Design review of an antibody Fv against a putative monooxygenase from Pseudomonadota

Target sequence: MPKPHTVIVVLEARAGKEQALASGLKAVVKPSRSEDTCLEYRLHQNSDNPTQFVLYEQWESREKYQEQFTKLIL

Starting Fv, numbered sequentially along each chain: VH: QVQLVQSGGEVKKPGASVKVSCKASGYISEALFDSWVRQAPGQGLEWMGWIALVTAYIKYAQKVQGRVSMTIDTHTSTANMELRSLRSDDTAVYYCAKTYGDDDDDSPFWGLEVWGQGTTVTVSS VL: DVVMTQSPLSLPVTLGQPASISCRSSQSLLDDDDDTELSWFQQRPGQSPRRLIYKVSNRDSGVPDRFSGSGSGTDFTLKISRVEAEDVGVYYCMQQNPRRITFGGGTKVEIK

This is the structural model for those sequences.
Amino acid sequence: MPKPHTVIVVLEARAGKEQALASGLKAVVKPSRSEDTCLEYRLHQNSDNPTQFVLYEQWESREKYQEQFTKLIL
Amino acid sequence: QVQLVQSGGEVKKPGASVKVSCKASGYISEALFDSWVRQAPGQGLEWMGWIALVTAYIKYAQKVQGRVSMTIDTHTSTANMELRSLRSDDTAVYYCAKTYGDDDDDSPFWGLEVWGQGTTVTVSS
Amino acid sequence: DVVMTQSPLSLPVTLGQPASISCRSSQSLLDDDDDTELSWFQQRPGQSPRRLIYKVSNRDSGVPDRFSGSGSGTDFTLKISRVEAEDVGVYYCMQQNPRRITFGGGTKVEIK
Repeated sequence: MPKPHTVIVVLEARAGKEQALASGLKAVVKPSRSEDTCLEYRLHQNSDNPTQFVLYEQWESREKYQEQFTKLIL
Repeated sequence: QVQLVQSGGEVKKPGASVKVSCKASGYISEALFDSWVRQAPGQGLEWMGWIALVTAYIKYAQKVQGRVSMTIDTHTSTANMELRSLRSDDTAVYYCAKTYGDDDDDSPFWGLEVWGQGTTVTVSS
Repeated sequence: DVVMTQSPLSLPVTLGQPASISCRSSQSLLDDDDDTELSWFQQRPGQSPRRLIYKVSNRDSGVPDRFSGSGSGTDFTLKISRVEAEDVGVYYCMQQNPRRITFGGGTKVEIK
């Protein structure tokens, strides 16, 4: 049995881009949670510094996490 | 108003690959998702997959899984879809469509709000 | 997979009369947030699809008020209160859930 893989992603928006980053992150929460291999997917915003966001993710394995990710050039 | 302009039509042989591009006109849009939809001659609409802008989350339709790649190049504001190992039943018009959603909504809507003009891909032996 | 079944396949309508298009899903479209992500699209001859209605009953900007959507669960309807010549085309329902998008087979509306 592979061990669950936990991922913590810390993201910081550029000044003035907080809402755009928030919207994009919110849009992927439900799709990510719907994946059979996703055990947990939560979005948090720092109330004291709203440019900071944290994604807490848990996947069935590291390999399953990597299958869901494609690098996007911004 | 955002307009999506797609690359020109192509004729391909079975086994080849095709890449269709889709560029937002006028300004860089903060779309939530880019989707690709195709329509075979005389047939209905078939969703092929989507890619999220911010996280690069991708979901492909099962029928094309393994043969399709979707990317976004933010430097050129261009979405791309590549379909490999082409077959005659891949002959279709390929559309890009974008979802923008409402920033005030707790649960952003995924609606294919804006569509490109379509790109005809013909696969013939 | 959610299967979307439209009826009728072809709908000849007299100019100025109402038209009604049915869409049925193979399972309930009510999501965990009590929303229903059911949309309607119009494709005029030779053109790209255009969204008319989202979330069952909300008209997009610029869509005439003669178009209305209704329904819940598995049964949905698009109505055109008075068909005009510009309404000729094929109409598609579409569901989306967090995993997939699925279209109905289409309903061709013609003036006759």

All structures here are computed, as is every judgment that an edit strengthens, weakens or preserves binding; nothing is measured.

With VH F33M + VH L53F + VL D33Y + VL P98L, the binder is predicted to hold the target less firmly than the starting parent sequence. In the parent, VH Phe33 rests against target Ala27 and Val28, VL Asp33 forms a salt bridge with target Lys30, and VL Pro98 touches target Lys30 and Ser34; VH Leu53 has no stable contact. Tyrosine cannot replace the aspartate's charge, but the variant cannot be placed reliably on the target, so the cause stays open.

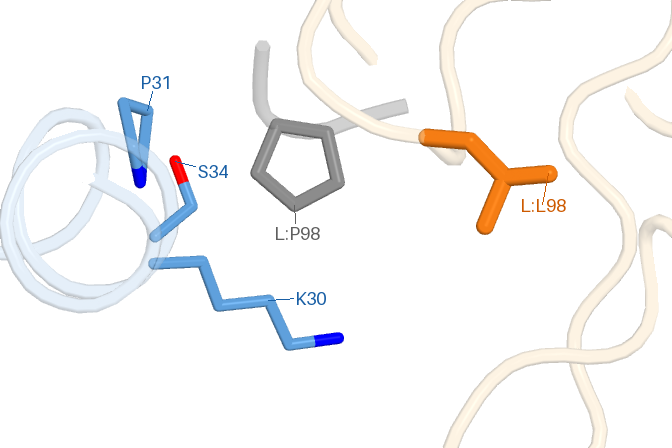
VL P98L, overlaid on the parent's pose near target Lys30, Pro31 and Ser34, with the old side chain gray, the new one orange and target residues blue. Throughout, dashed lines are the polar contacts of just the one model drawn; the discussion ignores those that don't recur across predictions.

The VH V54W + VH P108W design looks, in prediction, like a worse binder than the parent sequence. VH Val54 lies against target Gly24 and Leu25, and VH Pro108 against target Lys26 and Ala27. Tryptophan may be too bulky so close to this helix, although no dependable model of the complex emerges to show it.

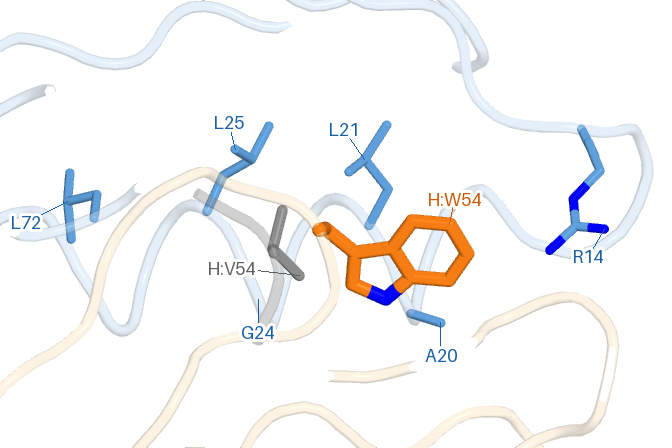
VH V54W near target Leu21, Gly24 and Leu25.

If VH A56G + VH Y57R is engineered into this binder, the target is expected to find it a tighter partner. In CDR-H2, Ala56 touches target Leu72, while Tyr57 hydrogen-bonds to target Glu35 and the Pro31 backbone. After the edits, VH Gly56 pairs backbone to backbone with target Thr70, and VH Arg57 reaches target Val28, Gln68 and Phe69, hydrogen-bonding to Ser32 and Gln68. A flexible glycine and a long hydrogen-bond donor plausibly fit the loop against this segment, though their shares cannot be separated. Both are carried forward.

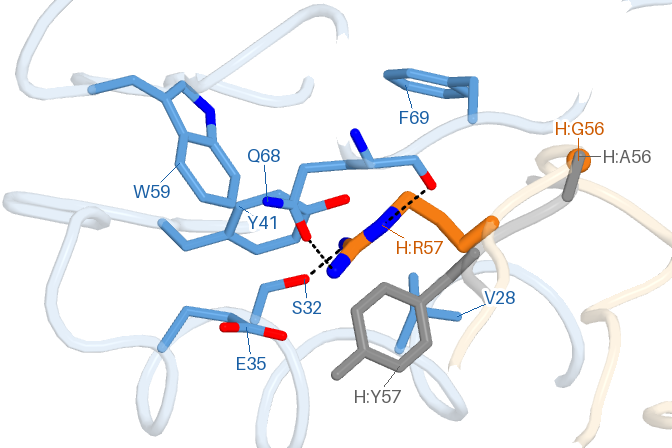
VH Y57R and VH A56G with target Val28, Ser32, Glu35, Gln68 and Phe69.

Toward this target, the VL P98S design is predicted to be a worse binder than the new parent sequence. The CDR-L3 proline sits against target Lys30 and Ser34, whereas serine only grazes Ser34, and neighboring VL Arg99 loses its hydrogen bond to that residue. The ring probably supplies both a nonpolar surface and a fixed loop shape.

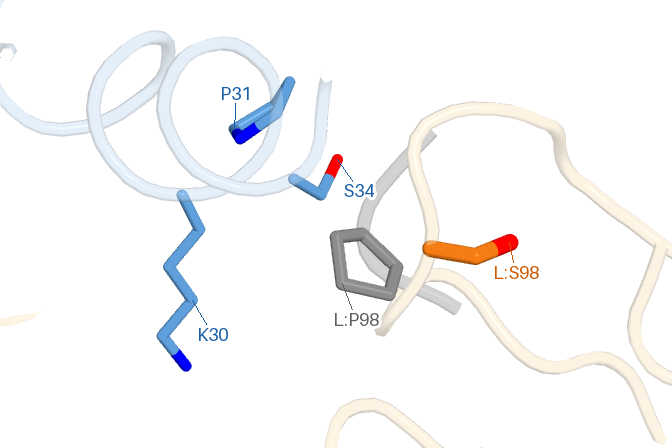
VL P98S beside target Lys30, Pro31 and Ser34.

With VH G56K + VH I58L + VH D105N + VL R99Y, the modelled binder holds the target less firmly. VH Lys56 lacks the backbone bond to target Thr70, and VH Leu58 keeps its backbone bond to target Gln68 but gives up isoleucine's contacts with Phe69 and Thr70. VL Tyr99 trades arginine's salt bridge to target Glu35 and hydrogen bond to Ser34 for simple packing. VH residue 105 has no lasting contact either way. A loosened CDR-H2 is one plausible cause.

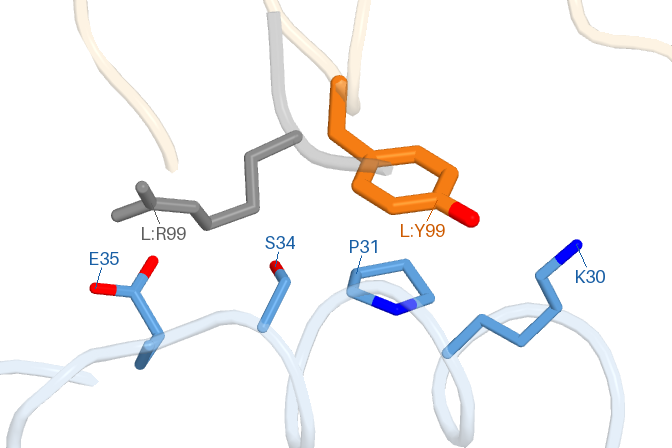
VL R99Y with target Lys30, Pro31, Ser34 and Glu35.

The VH L32P + VH R57F design looks like a weaker predicted binder than the parent sequence. VH residue 32 shifts from target Ser23 to Ala27. VH Phe57 settles among target Tyr41, Trp59, Tyr65 and Phe69, but cannot make arginine's hydrogen bonds to Ser32 and Gln68, and VH Met70 loses its bond to target Thr70. The aromatic contacts apparently fail to offset these losses or the proline in CDR-H1.

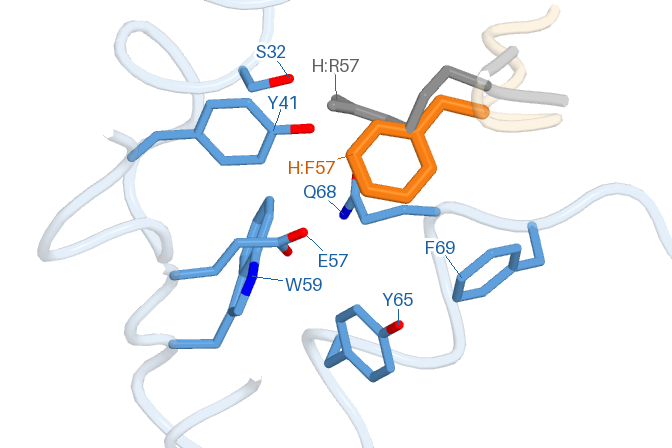
VH R57F among target Tyr41, Trp59, Tyr65, Gln68 and Phe69.

If VH G56L + VH R57M is introduced, the target is expected to find the binder an essentially unchanged partner. VH Leu56 keeps the backbone bond to target Thr70 and adds contact with Leu72. VH Met57 lies against target Ser32, Trp59 and Gln68 without arginine's hydrogen bonds. Added packing may balance the polar losses, so neither glycine nor arginine appears indispensable. The parent sequence is retained.

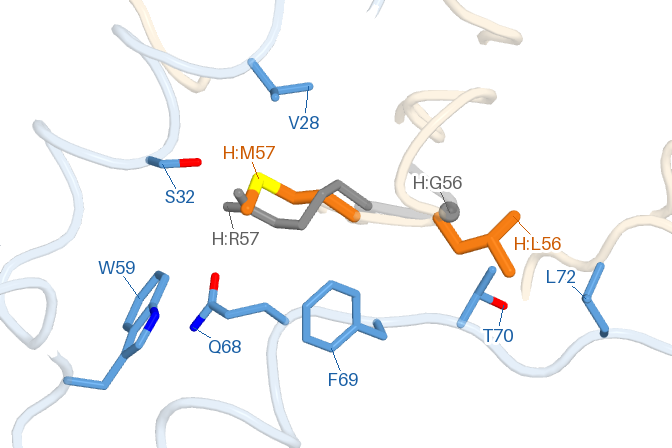
VH R57M and VH G56L with target Ser32, Trp59, Gln68, Thr70 and Leu72.

Against the target, VH R57P + VH D103E + VH D105T + VL R99N gives a worse computed binder than the parent sequence. VH Pro57 still touches target Val28 and Phe69 but no longer reaches Ser32 or Gln68. VL Asn99 replaces the salt bridge to target Glu35 with a hydrogen bond, while the CDR-H3 positions remain marginal. Proline may distort CDR-H2, since VH Ile58 also leaves target Phe69, but the edits are not tested separately.

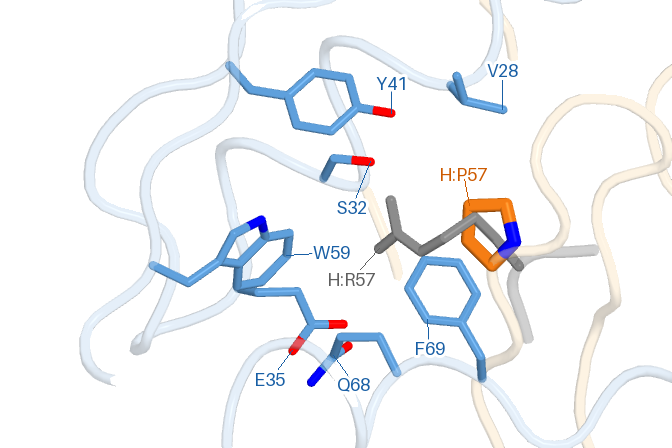
VH R57P near target Val28, Ser32, Gln68 and Phe69.

With VH E30N, the binder is predicted to hold the target about as firmly as before. VH Glu30 forms a salt bridge with target Lys17 in the starting design, but has no stable contact in the present parent sequence, and neither does asparagine. This CDR-H1 position appears peripheral, and the edit is dropped.

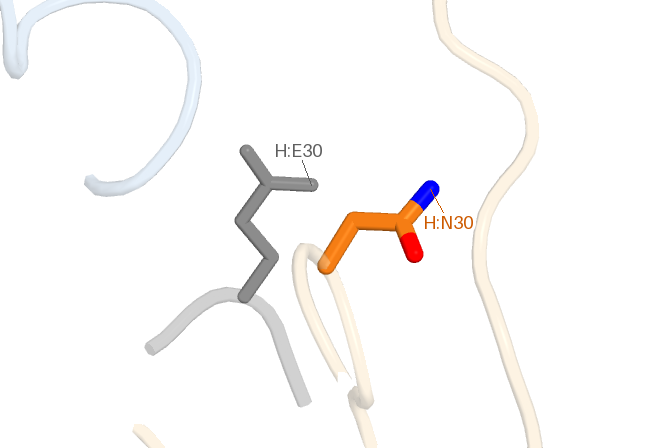
VH E30N, with no target residue near enough to draw.

The VH S29E + VH I51V + VH G101D + VL R99K design looks, by computation, like a better binder than the parent sequence. In CDR-H3, Asp101 hydrogen-bonds to target Ser23, where glycine offers no side chain. VH Val51 preserves the contact with target Thr70, and VH residue 29 remains out of contact. VL Lys99 only touches target Ser34, giving up the salt bridge to Glu35. Elsewhere, VH Glu30 regains target Lys17 and framework VH Ile72 meets target Leu72. The Ser23 bond is an attractive but unisolated explanation. All four edits are carried forward.

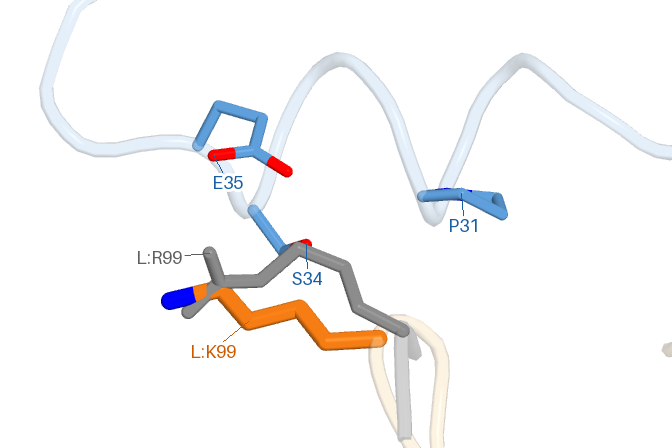
VL R99K beside target Pro31, Ser34 and Glu35.

If VH L32Q + VH G56E + VH I58Y + VL K99Y is built in, the target is expected to find the binder a far looser partner. In the parent sequence, VH Leu32 touches target Ser23, VH Gly56 and Ile58 pair with the backbone of target Thr70 and Gln68, and VL Lys99 touches target Ser34. Charge and bulk in CDR-H2 could upset that pairing, but the variant's placement is too uncertain to tell.

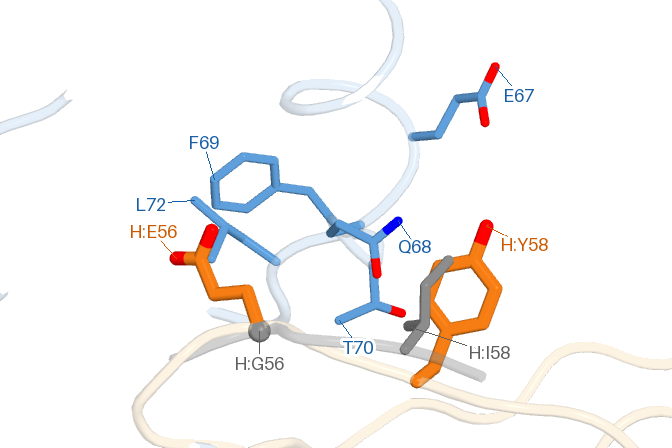
VH I58Y and VH G56E along target Gln68, Phe69, Thr70 and Leu72.

For this target, the VH G56S + VL K99D design is predicted to be about as good a binder as the parent sequence. VH Ser56 keeps the backbone bond to target Thr70 and adds contact with Leu72. VL Asp99 gains a hydrogen bond to target Ser34 but brings its negative charge close to Glu35, and these effects may cancel. Neither edit is kept.

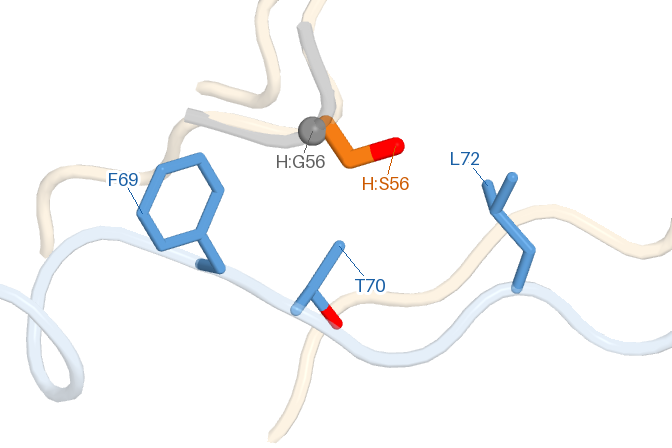
VH G56S with target Phe69, Thr70 and Leu72.

With VH W110N, the binder is predicted to hold the target more firmly. The CDR-H3 tryptophan rests on target Pro31, while asparagine makes no lasting contact. Instead, VH Lys59 now lies against target Pro31 and hydrogen-bonds to Ser34, and VH Pro108 gains target Ser23. Removing the large ring probably lets these other residues seat better. The edit joins the parent sequence.

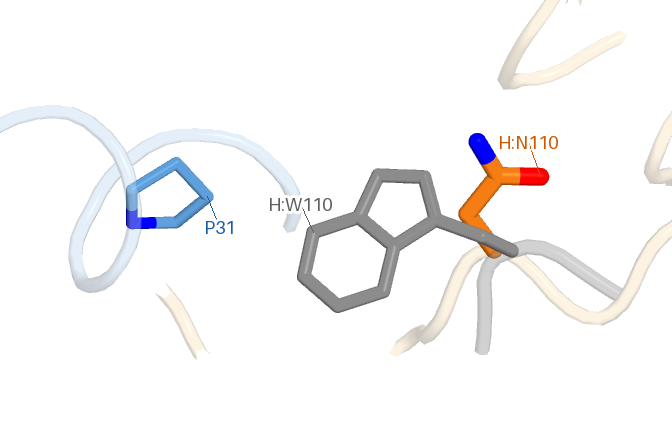
VH W110N near target Pro31.

The VH L53D + VH P108K + VL D31G + VL P98D design looks far worse than the parent sequence in predicted binding. VL Gly31 forfeits the salt bridge to target Lys30, and VH Lys108 loses proline's contact with target Lys26, where its positive charge may be unwelcome. VH residue 53 still just brushes target Leu72, and VL Asp98 keeps the proline's contacts, but VH Lys59 loses its packing with target Pro31 and its bond to Ser34. Poorer charge matching along the helix is a reasonable suspect.

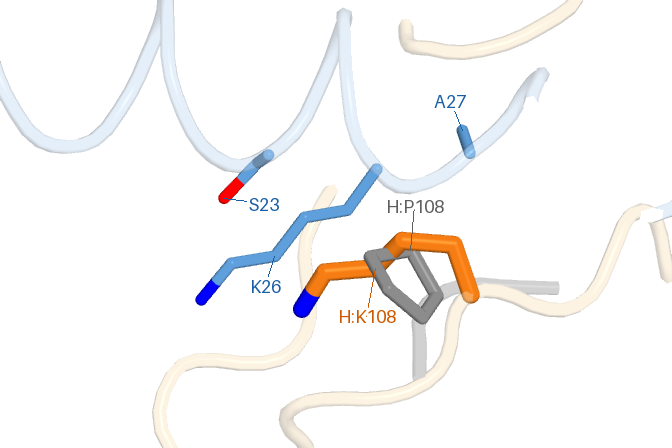
VH P108K beside target Ser23, Lys26 and Ala27.

If VL P98A is engineered in, the target is expected to find the binder a looser partner. Alanine still touches target Lys30 but loses the backbone hydrogen bond to Ser34. Together with the serine result, this suggests that proline holds CDR-L3 in a useful shape. The parent sequence stands.

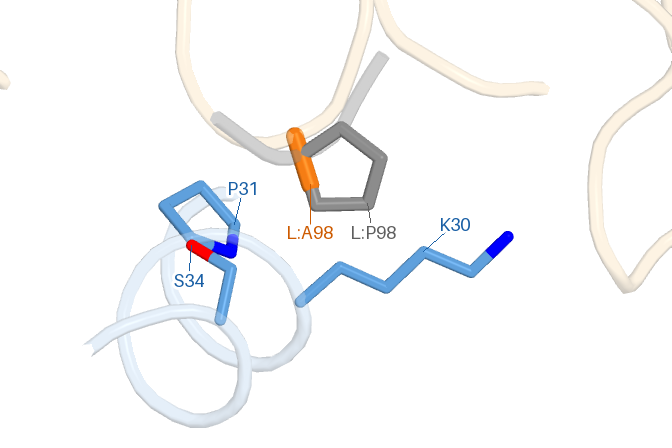
VL P98A with target Lys30, Pro31 and Ser34.

The best design overall carries VH S29E + VH I51V + VH A56G + VH Y57R + VH G101D + VH W110N + VL R99K. It is predicted to bind far better than the starting Fv, with a confidently modelled interface.

Final sequence: VH: QVQLVQSGGEVKKPGASVKVSCKASGYIEEALFDSWVRQAPGQGLEWMGWVALVTGRIKYAQKVQGRVSMTIDTHTSTANMELRSLRSDDTAVYYCAKTYDDDDDDSPFNGLEVWGQGTTVTVSS VL: DVVMTQSPLSLPVTLGQPASISCRSSQSLLDDDDDTELSWFQQRPGQSPRRLIYKVSNRDSGVPDRFSGSGSGTDFTLKISRVEAEDVGVYYCMQQNPKRITFGGGTKVEIK

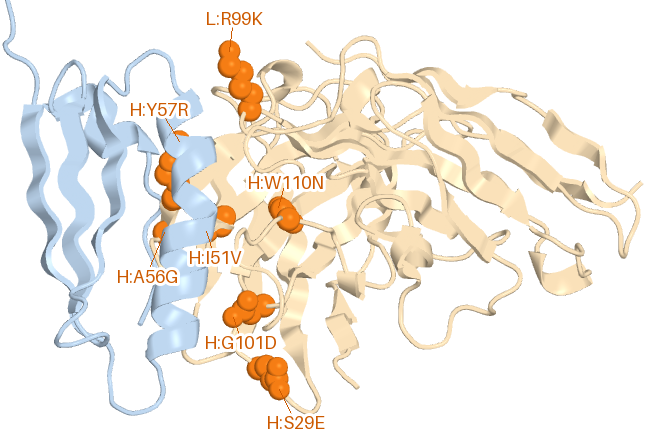
The whole final complex, with the target pale blue, the binder pale orange and side chains that differ from the start as orange spheres.

The predictions favor a binder that engages both the target's helical stretch from Ser23 to Ser34 and its tail from Gln68 to Leu74. Along the helix, they favor nonpolar side chains at VH Leu32, Phe33, Trp50, Val54 and Pro108, a hydrogen-bond acceptor at VH Asp101 for target Ser23, and acidic VL Asp31 and Asp33 for target Lys30. VH Arg57 and Lys59 supply positive charge for target Glu35 and hydrogen bonds to Ser32 and Ser34. The tail is held largely through backbone bonds from VH Gly56 and Ile58 and from framework VH Met70, Ile72, Thr74 and His75.

The best-isolated preferences are proline at VL 98 and asparagine over tryptophan at VH 110. In combinations, VH 56 tolerates serine or leucine, VH 57 methionine, and VL 99 either charge. On the weaker evidence of grouped edits, the predictions discourage charge at VH 56, phenylalanine or proline at VH 57, replacing VH Ile58, tryptophan at VH 54 and 108, tyrosine at VL 99, and removing the aspartates that face target Lys30.